Client: How does a binder grip a surface where a few hydrophobic side chains lie among many acidic ones, mostly on loops? Burying the former is generally favorable, but the latter resist losing their water. My target is the head decoration protein from Elizabethkingia.

Its sequence is: MKQINSNYEAGRQIVVFDEIVTTLPGGAHVERGGAIARFTDGILPAGTAIVKDDADLYQVLAADATAFDDVVGLTSHDVAIDDFPLVAVVTGGTFRVDAVPAFEKTHVVDIKKAVPTLISH

My starting minibinder, 69 residues long, is: SYFEDMIDEMINEILRQLRYRILILSERGRANGGELPPEERAILDRLHEIADRVFAAREERKAARAAAQ

Consultant: The binder meets that surface with two helices. Every structure and binding effect discussed here is a computed prediction rather than a measurement.

Client: What happens with S to A at position 26, H to L at 48 and A to F at 51?

Consultant: Predicted binding is greatly improved, and this design becomes the current lead. On the second helix, F51 reaches target E31, L57 and F84, where alanine has no steady contact. L48 gives up histidine's hydrogen bond to target D83 but stays against it and R32. On the first helix, A26 loses only glancing contacts. Covering the hydrophobic patch plausibly helps, though no substitution is isolated.

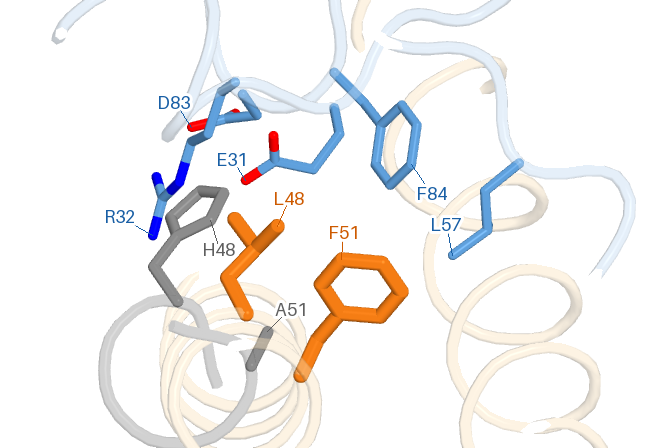
H to L at 48 and A to F at 51, with old side chains gray, new ones orange, and target E31, R32, L57, D83 and F84 blue. These views use one predicted model apiece and draw its polar contacts as dashes; the text goes by what most predictions agree on, which may be fewer bonds.

Client: And R to I at 19, E to L at 27 and L to T at 48?

Consultant: That design comes out far behind in the prediction, with no reliable placement on the target. In the current lead, R19 lies against target L57 and F84, E27 hydrogen-bonds to target H29, and L48 meets target R32 and D83. Disturbing all these together may be too much.

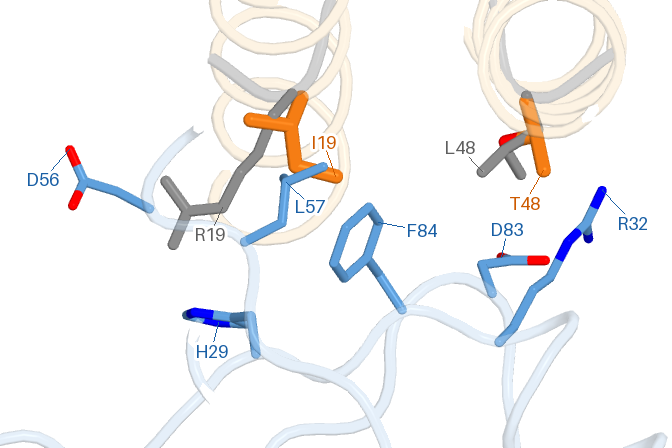
R to I at 19 and L to T at 48, overlaid on the earlier pose near target R32, L57, D83 and F84.

Client: What about L to V at 23, I to P at 24 and G to K at 29?

Consultant: This is expected to be a stronger binder, and all three substitutions carry forward. K29 adds a salt bridge to target D83, a possible source of the gain. The smaller V23 keeps target H29 but leaves F84. Position 24 has no steady contact either way, and proline usually strains a helix, so it may simply be a passenger.

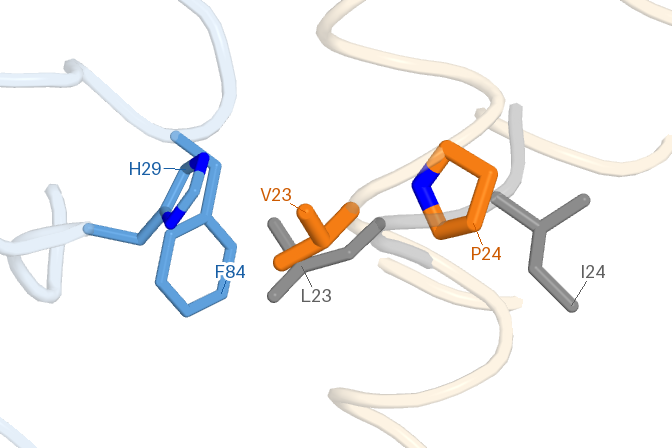
L to V at 23 and I to P at 24, with target H29 and F84.

Client: How do I to Y at 22, L to I at 48 and F to N at 55 fare?

Consultant: They are predicted to be very damaging. F55 spreads over target E31, L57 and Q59, whereas the small, polar asparagine only grazes Q59. I48 loses target R32. Y22 keeps target F84 and adds a hydrogen bond to E31, apparently too little compensation for the lost packing.

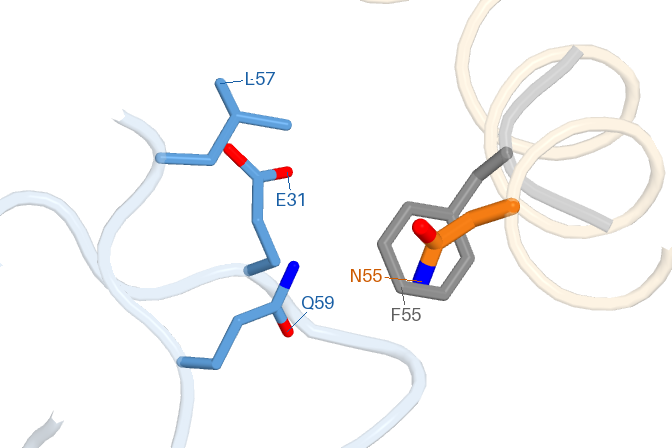
F to N at 55, with target E31, L57 and Q59.

Client: Suppose we take R to Y at 16, V to I at 23 and L to Y at 48.

Consultant: Predicted binding is sharply reduced. R16 hydrogen-bonds to the backbone of target D54 and A55 and pairs with D56; tyrosine merely brushes A55, which probably loosens the hold on that acidic stretch. I23 and Y48 both move onto target F84, leaving H29 and R32 respectively.

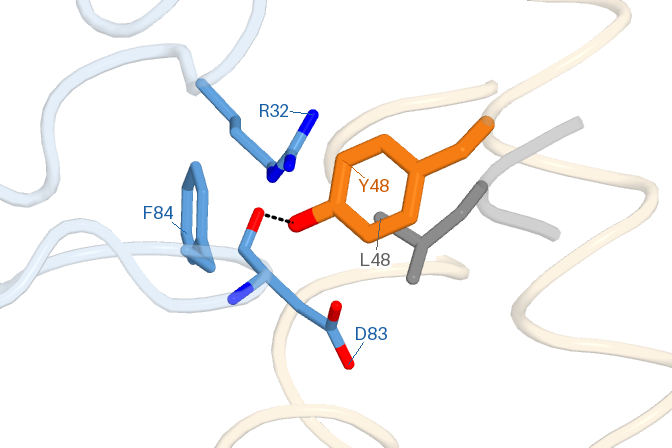
L to Y at 48, with target R32, D83 and F84.

Client: What of V to A at 23, E to D at 27 and F to H at 55?

Consultant: These are predicted to be tolerated, with binding about unchanged, so the current lead stays. A23 touches target H29 and F84, and the shorter D27 preserves the hydrogen bond to H29. H55 loses target L57 but still rests against E31 and hydrogen-bonds to Q59, suggesting that a polar ring can serve here.

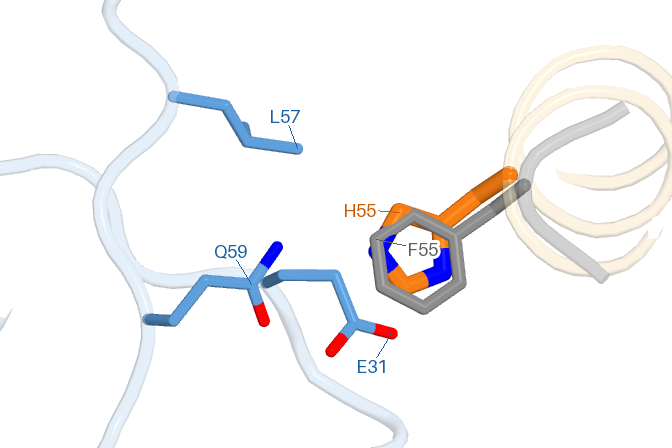
F to H at 55, with target E31, L57 and Q59.

Client: And I to Y at 22, F to N at 51 and F to Q at 55?

Consultant: This design is expected to be a much weaker binder. All three new side chains hydrogen-bond to target E31, but position 51 lets go of target L57 and F84, and position 55 also leaves L57. Hydrogen bonds to an exposed carboxylate compete with water, and seem a poor exchange for buried rings.

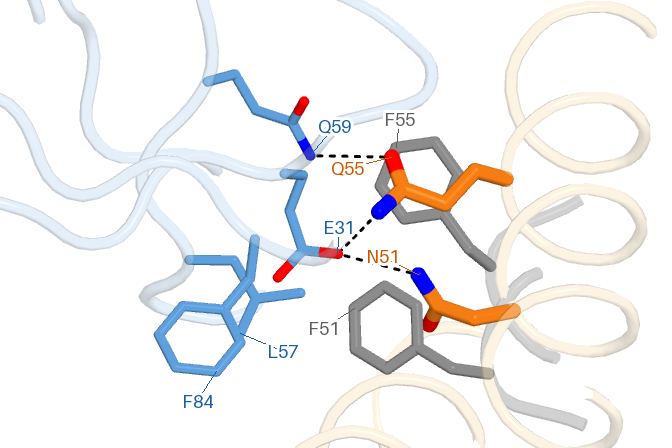
F to Q at 55 and F to N at 51, with target E31, L57, Q59 and F84.

Client: How about E to Q at 27, K to R at 29 and R to V at 30?

Consultant: The combination falls far behind in the prediction. R30 forms a salt bridge with target D82 and a hydrogen bond to the F84 backbone, and valine can make neither. Q27 still bonds to target H29, and R29 pairs with target D82 and D83, so nearby positive charge apparently cannot replace R30's particular geometry.

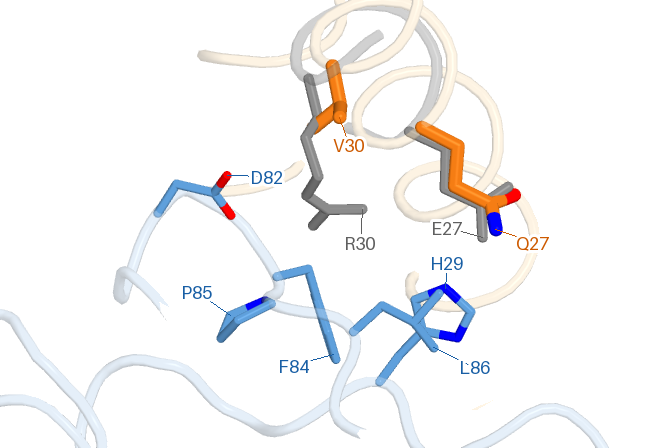
E to Q at 27 and R to V at 30, with target H29, D82 and F84.

Client: What follows from K to R at 29, F to Y at 51 and K to R at 62?

Consultant: Predicted binding is reduced. The arginines retain the lysines' salt bridges, to target D83 and D54 respectively. Y51 keeps target E31 and F84, but both it and binder F55 lose target L57. The added hydroxyl may nudge the rings off that leucine.

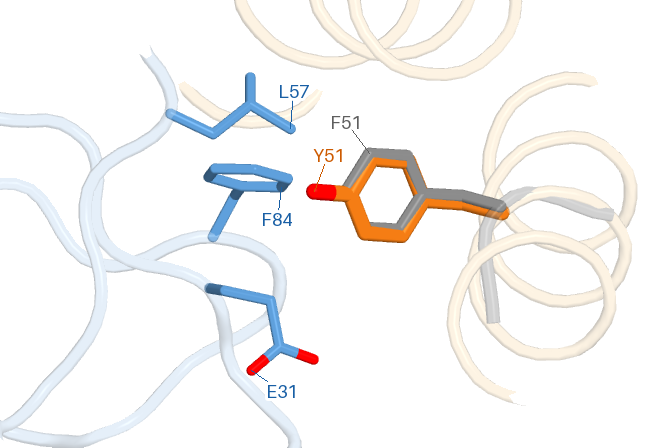
F to Y at 51, with target E31, L57 and F84.

Client: And K to Y at 29, R to W at 30 and L to Q at 48?

Consultant: Together they are predicted to be highly damaging, and the binder shifts on the target. The salt bridges to target D83 and D82 disappear, along with R30's backbone hydrogen bond. W30 settles against target L86, while Q48 leaves target D83 and bonds to H29. These new contacts seem unable to replace the grip on the acidic loop.

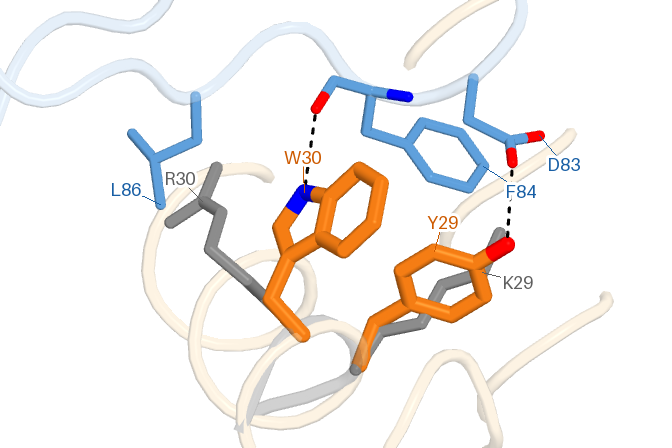
R to W at 30 and K to Y at 29, with the old binder overlaid on the new pose near target D83, F84 and L86.

Client: What about K to H at 29, R to N at 30 and F to L at 51?

Consultant: A much weaker binder is expected. Binder positions 29 and 51 lose all steady contact, and N30 only skims target H29, D82 and L86. The design thus gives up both charge pairing and hydrophobic cover, and their costs cannot be separated.

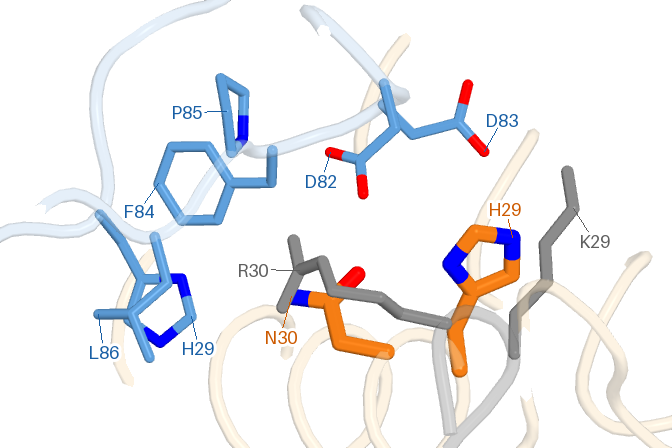
R to N at 30 and K to H at 29, with target H29, D82, D83, F84 and L86.

Client: How do I to A at 22, V to N at 23 and F to L at 51 compare?

Consultant: They come out far behind in the prediction. L51 reaches target L57 but not E31 or F84, while A22 and N23 keep only faint contact around target F84 and H29. Binder R30, though unchanged, loses its salt bridge and backbone bond, hinting that looser packing affects the neighboring polar contacts.

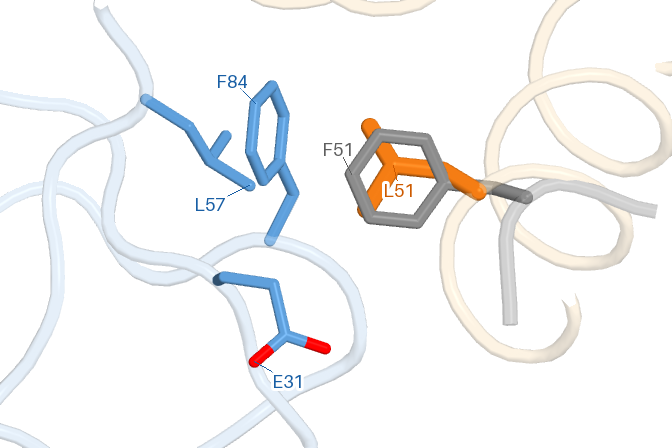
F to L at 51, with target E31, L57 and F84.

Client: And R to H at 16, I to M at 22 and F to L at 51?

Consultant: Predicted binding is greatly reduced. M22 maintains the contact with target F84, but H16 loses arginine's backbone bonds and its salt bridge to target D56, probably because it is shorter and mostly neutral. L51 just grazes target E31, without the ring's reach across L57 and F84.

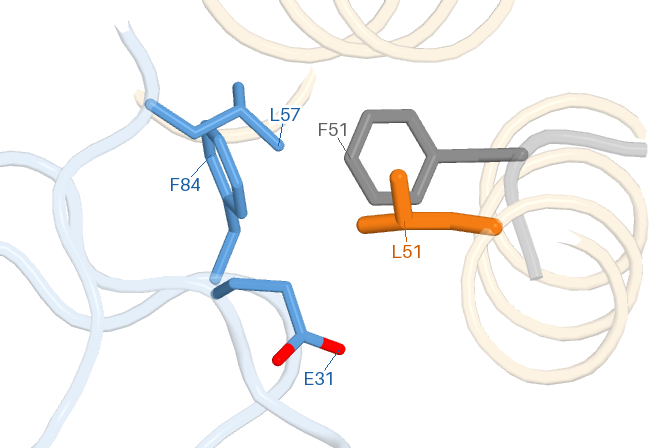
F to L at 51, shown beside target E31, L57 and F84.

Client: What happens with R to H at 16, R to L at 30 and L to N at 48?

Consultant: These are predicted to be severely damaging, and no trustworthy bound arrangement emerges. The design removes the arginines that hold the target backbone at D54, A55 and F84, plus the leucine against target R32 and D83. Losing these separate footholds is a likely cause, but the new contacts are unknown.

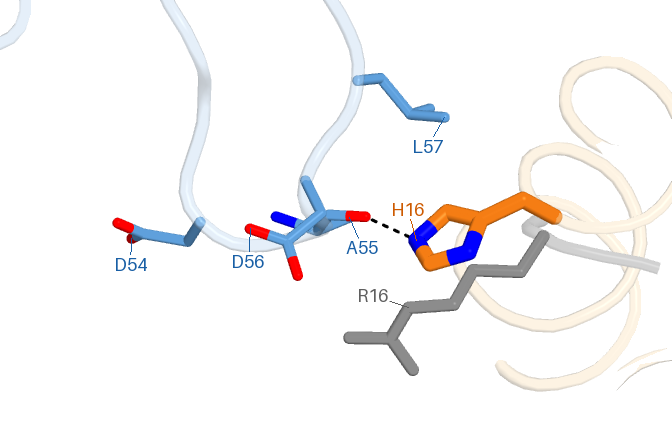
R to H at 16, with target D54, A55, D56 and L57.

Client: Suppose we take R to F at 19, L to E at 48 and F to L at 51.

Consultant: This is expected to be a far weaker binder. F19 keeps target L57 and F84 but lacks arginine's bond to the A55 backbone. E48 puts a negative charge beside target D83, which probably repels it. L51 retains only target F84, and binder F55 slips off target L57.

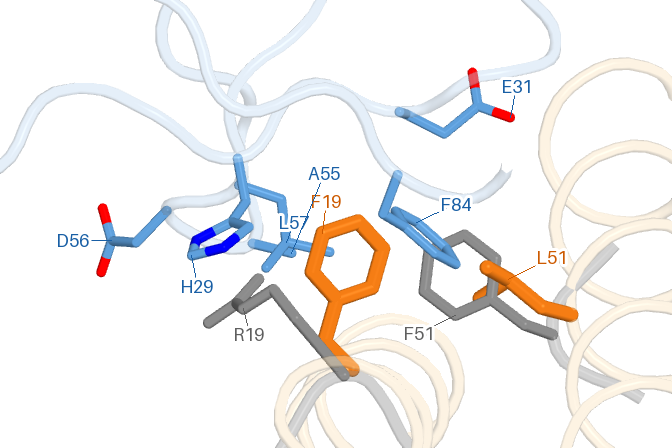
R to F at 19 and F to L at 51, with target E31, A55, L57 and F84.

Client: What of I to A at 22, E to D at 27 and K to Y at 29?

Consultant: This design comes out ahead in the prediction and becomes the current lead. A22 still touches target F84, now joined by binder V23, and D27 keeps the hydrogen bond to target H29. Y29 surrenders the salt bridge to target D83 and scarcely meets it. Shorter side chains may allow a closer fit, but the contacts do not clearly explain the gain.

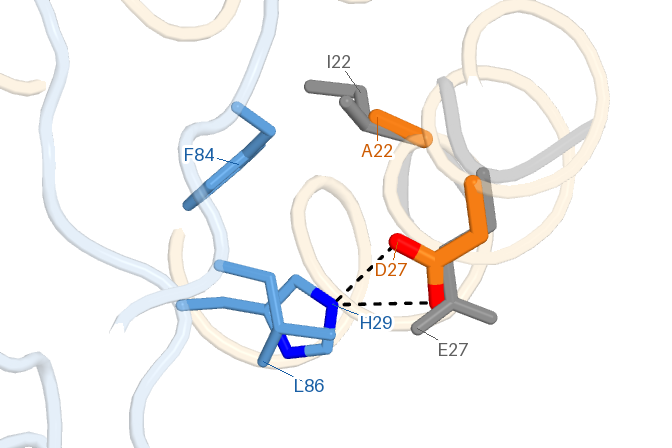
E to D at 27 and I to A at 22, with target H29, F84 and L86.

Client: And L to H at 48, F to R at 55 and A to F at 57?

Consultant: Predicted binding drops steeply. H48 regains its hydrogen bond to target D83, and R55 pairs with target E31 but abandons L57 and Q59. Binder position 57 has no steady contact before or after. Salt bridges from binder D52 to target R32 and binder R58 to target D54 also vanish, so the losses seem to outweigh the new polar contacts.

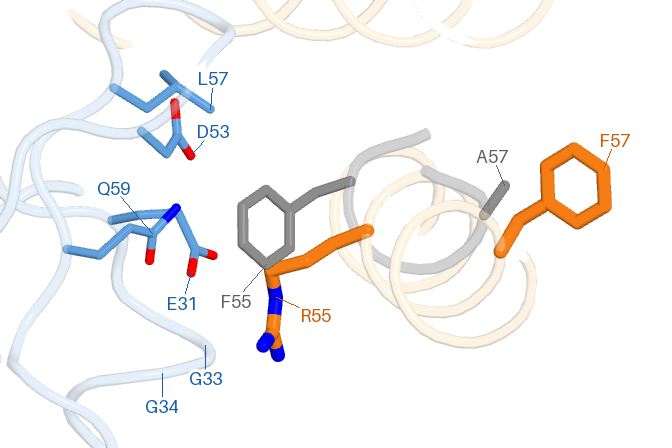
F to R at 55 and A to F at 57, with target E31, G33, L57 and Q59.

Client: How about R to H at 16, F to V at 51 and R to Y at 58?

Consultant: The prediction puts this design far behind, without a dependable pose. In the current lead, R16 holds the target backbone, F51 covers target E31, L57 and F84, and R58 pairs with target D53 and D54. Less positive charge and less hydrophobic reach plausibly both contribute.

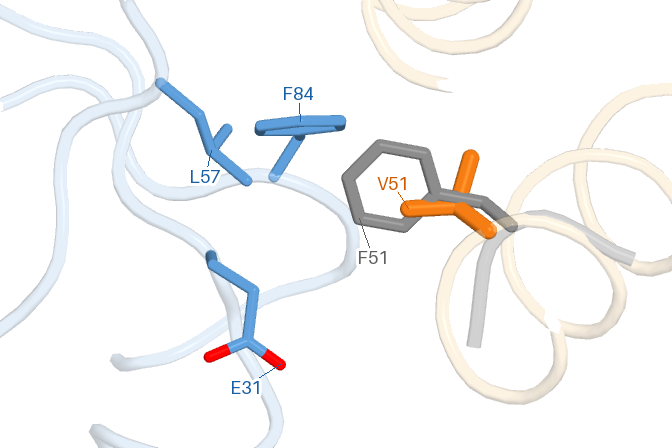
F to V at 51, overlaid on the earlier pose near target E31, L57 and F84.

Client: Which design is best overall?

Consultant: The current lead, which differs from the start by A22, V23, P24, A26, D27, Y29, L48 and F51. It is expected to be a much stronger binder than the starting design, and its interface is confidently predicted.

Its sequence is: SYFEDMIDEMINEILRQLRYRAVPLADRYRANGGELPPEERAILDRLLEIFDRVFAAREERKAARAAAQ

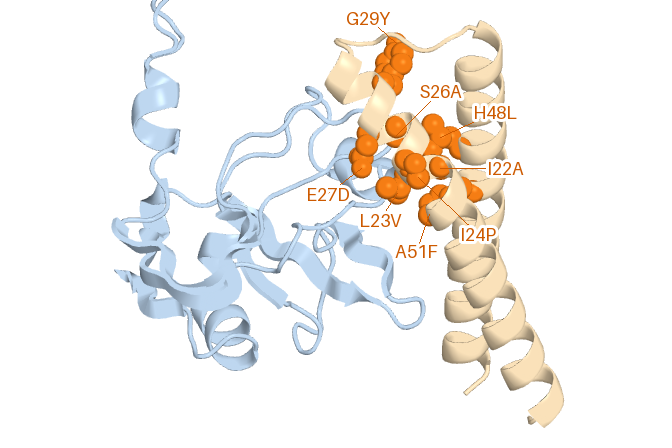
The whole final complex, with the target pale blue, the binder pale orange and side chains that differ from the start as orange spheres.

Client: So what does this target want from a binder?

Consultant: The predictions favor a hydrophobic center flanked by positive charges, although the substitutions come in groups, so individual roles are inferred. The center is phenylalanine at 51 over target L57 and F84, supported by R19, with a ring at 55 and leucine at 48. Histidine appears tolerable at 55.

Around it, they favor arginines at 16 and 30, which reach the target backbone, while binder R41, R58 and K62 pair with target aspartates. Small nonpolar residues suffice at 22 and 23, and either acidic residue at 27 can bond to target H29. A salt bridge from binder position 29 appears optional.

The predictions argue against smaller or more polar residues at 51, amides or arginine at 55, a negative charge at 48, and replacing R16 or R30. Extra hydrogen bonds and salt bridges do not appear to make up for uncovering the hydrophobic patch.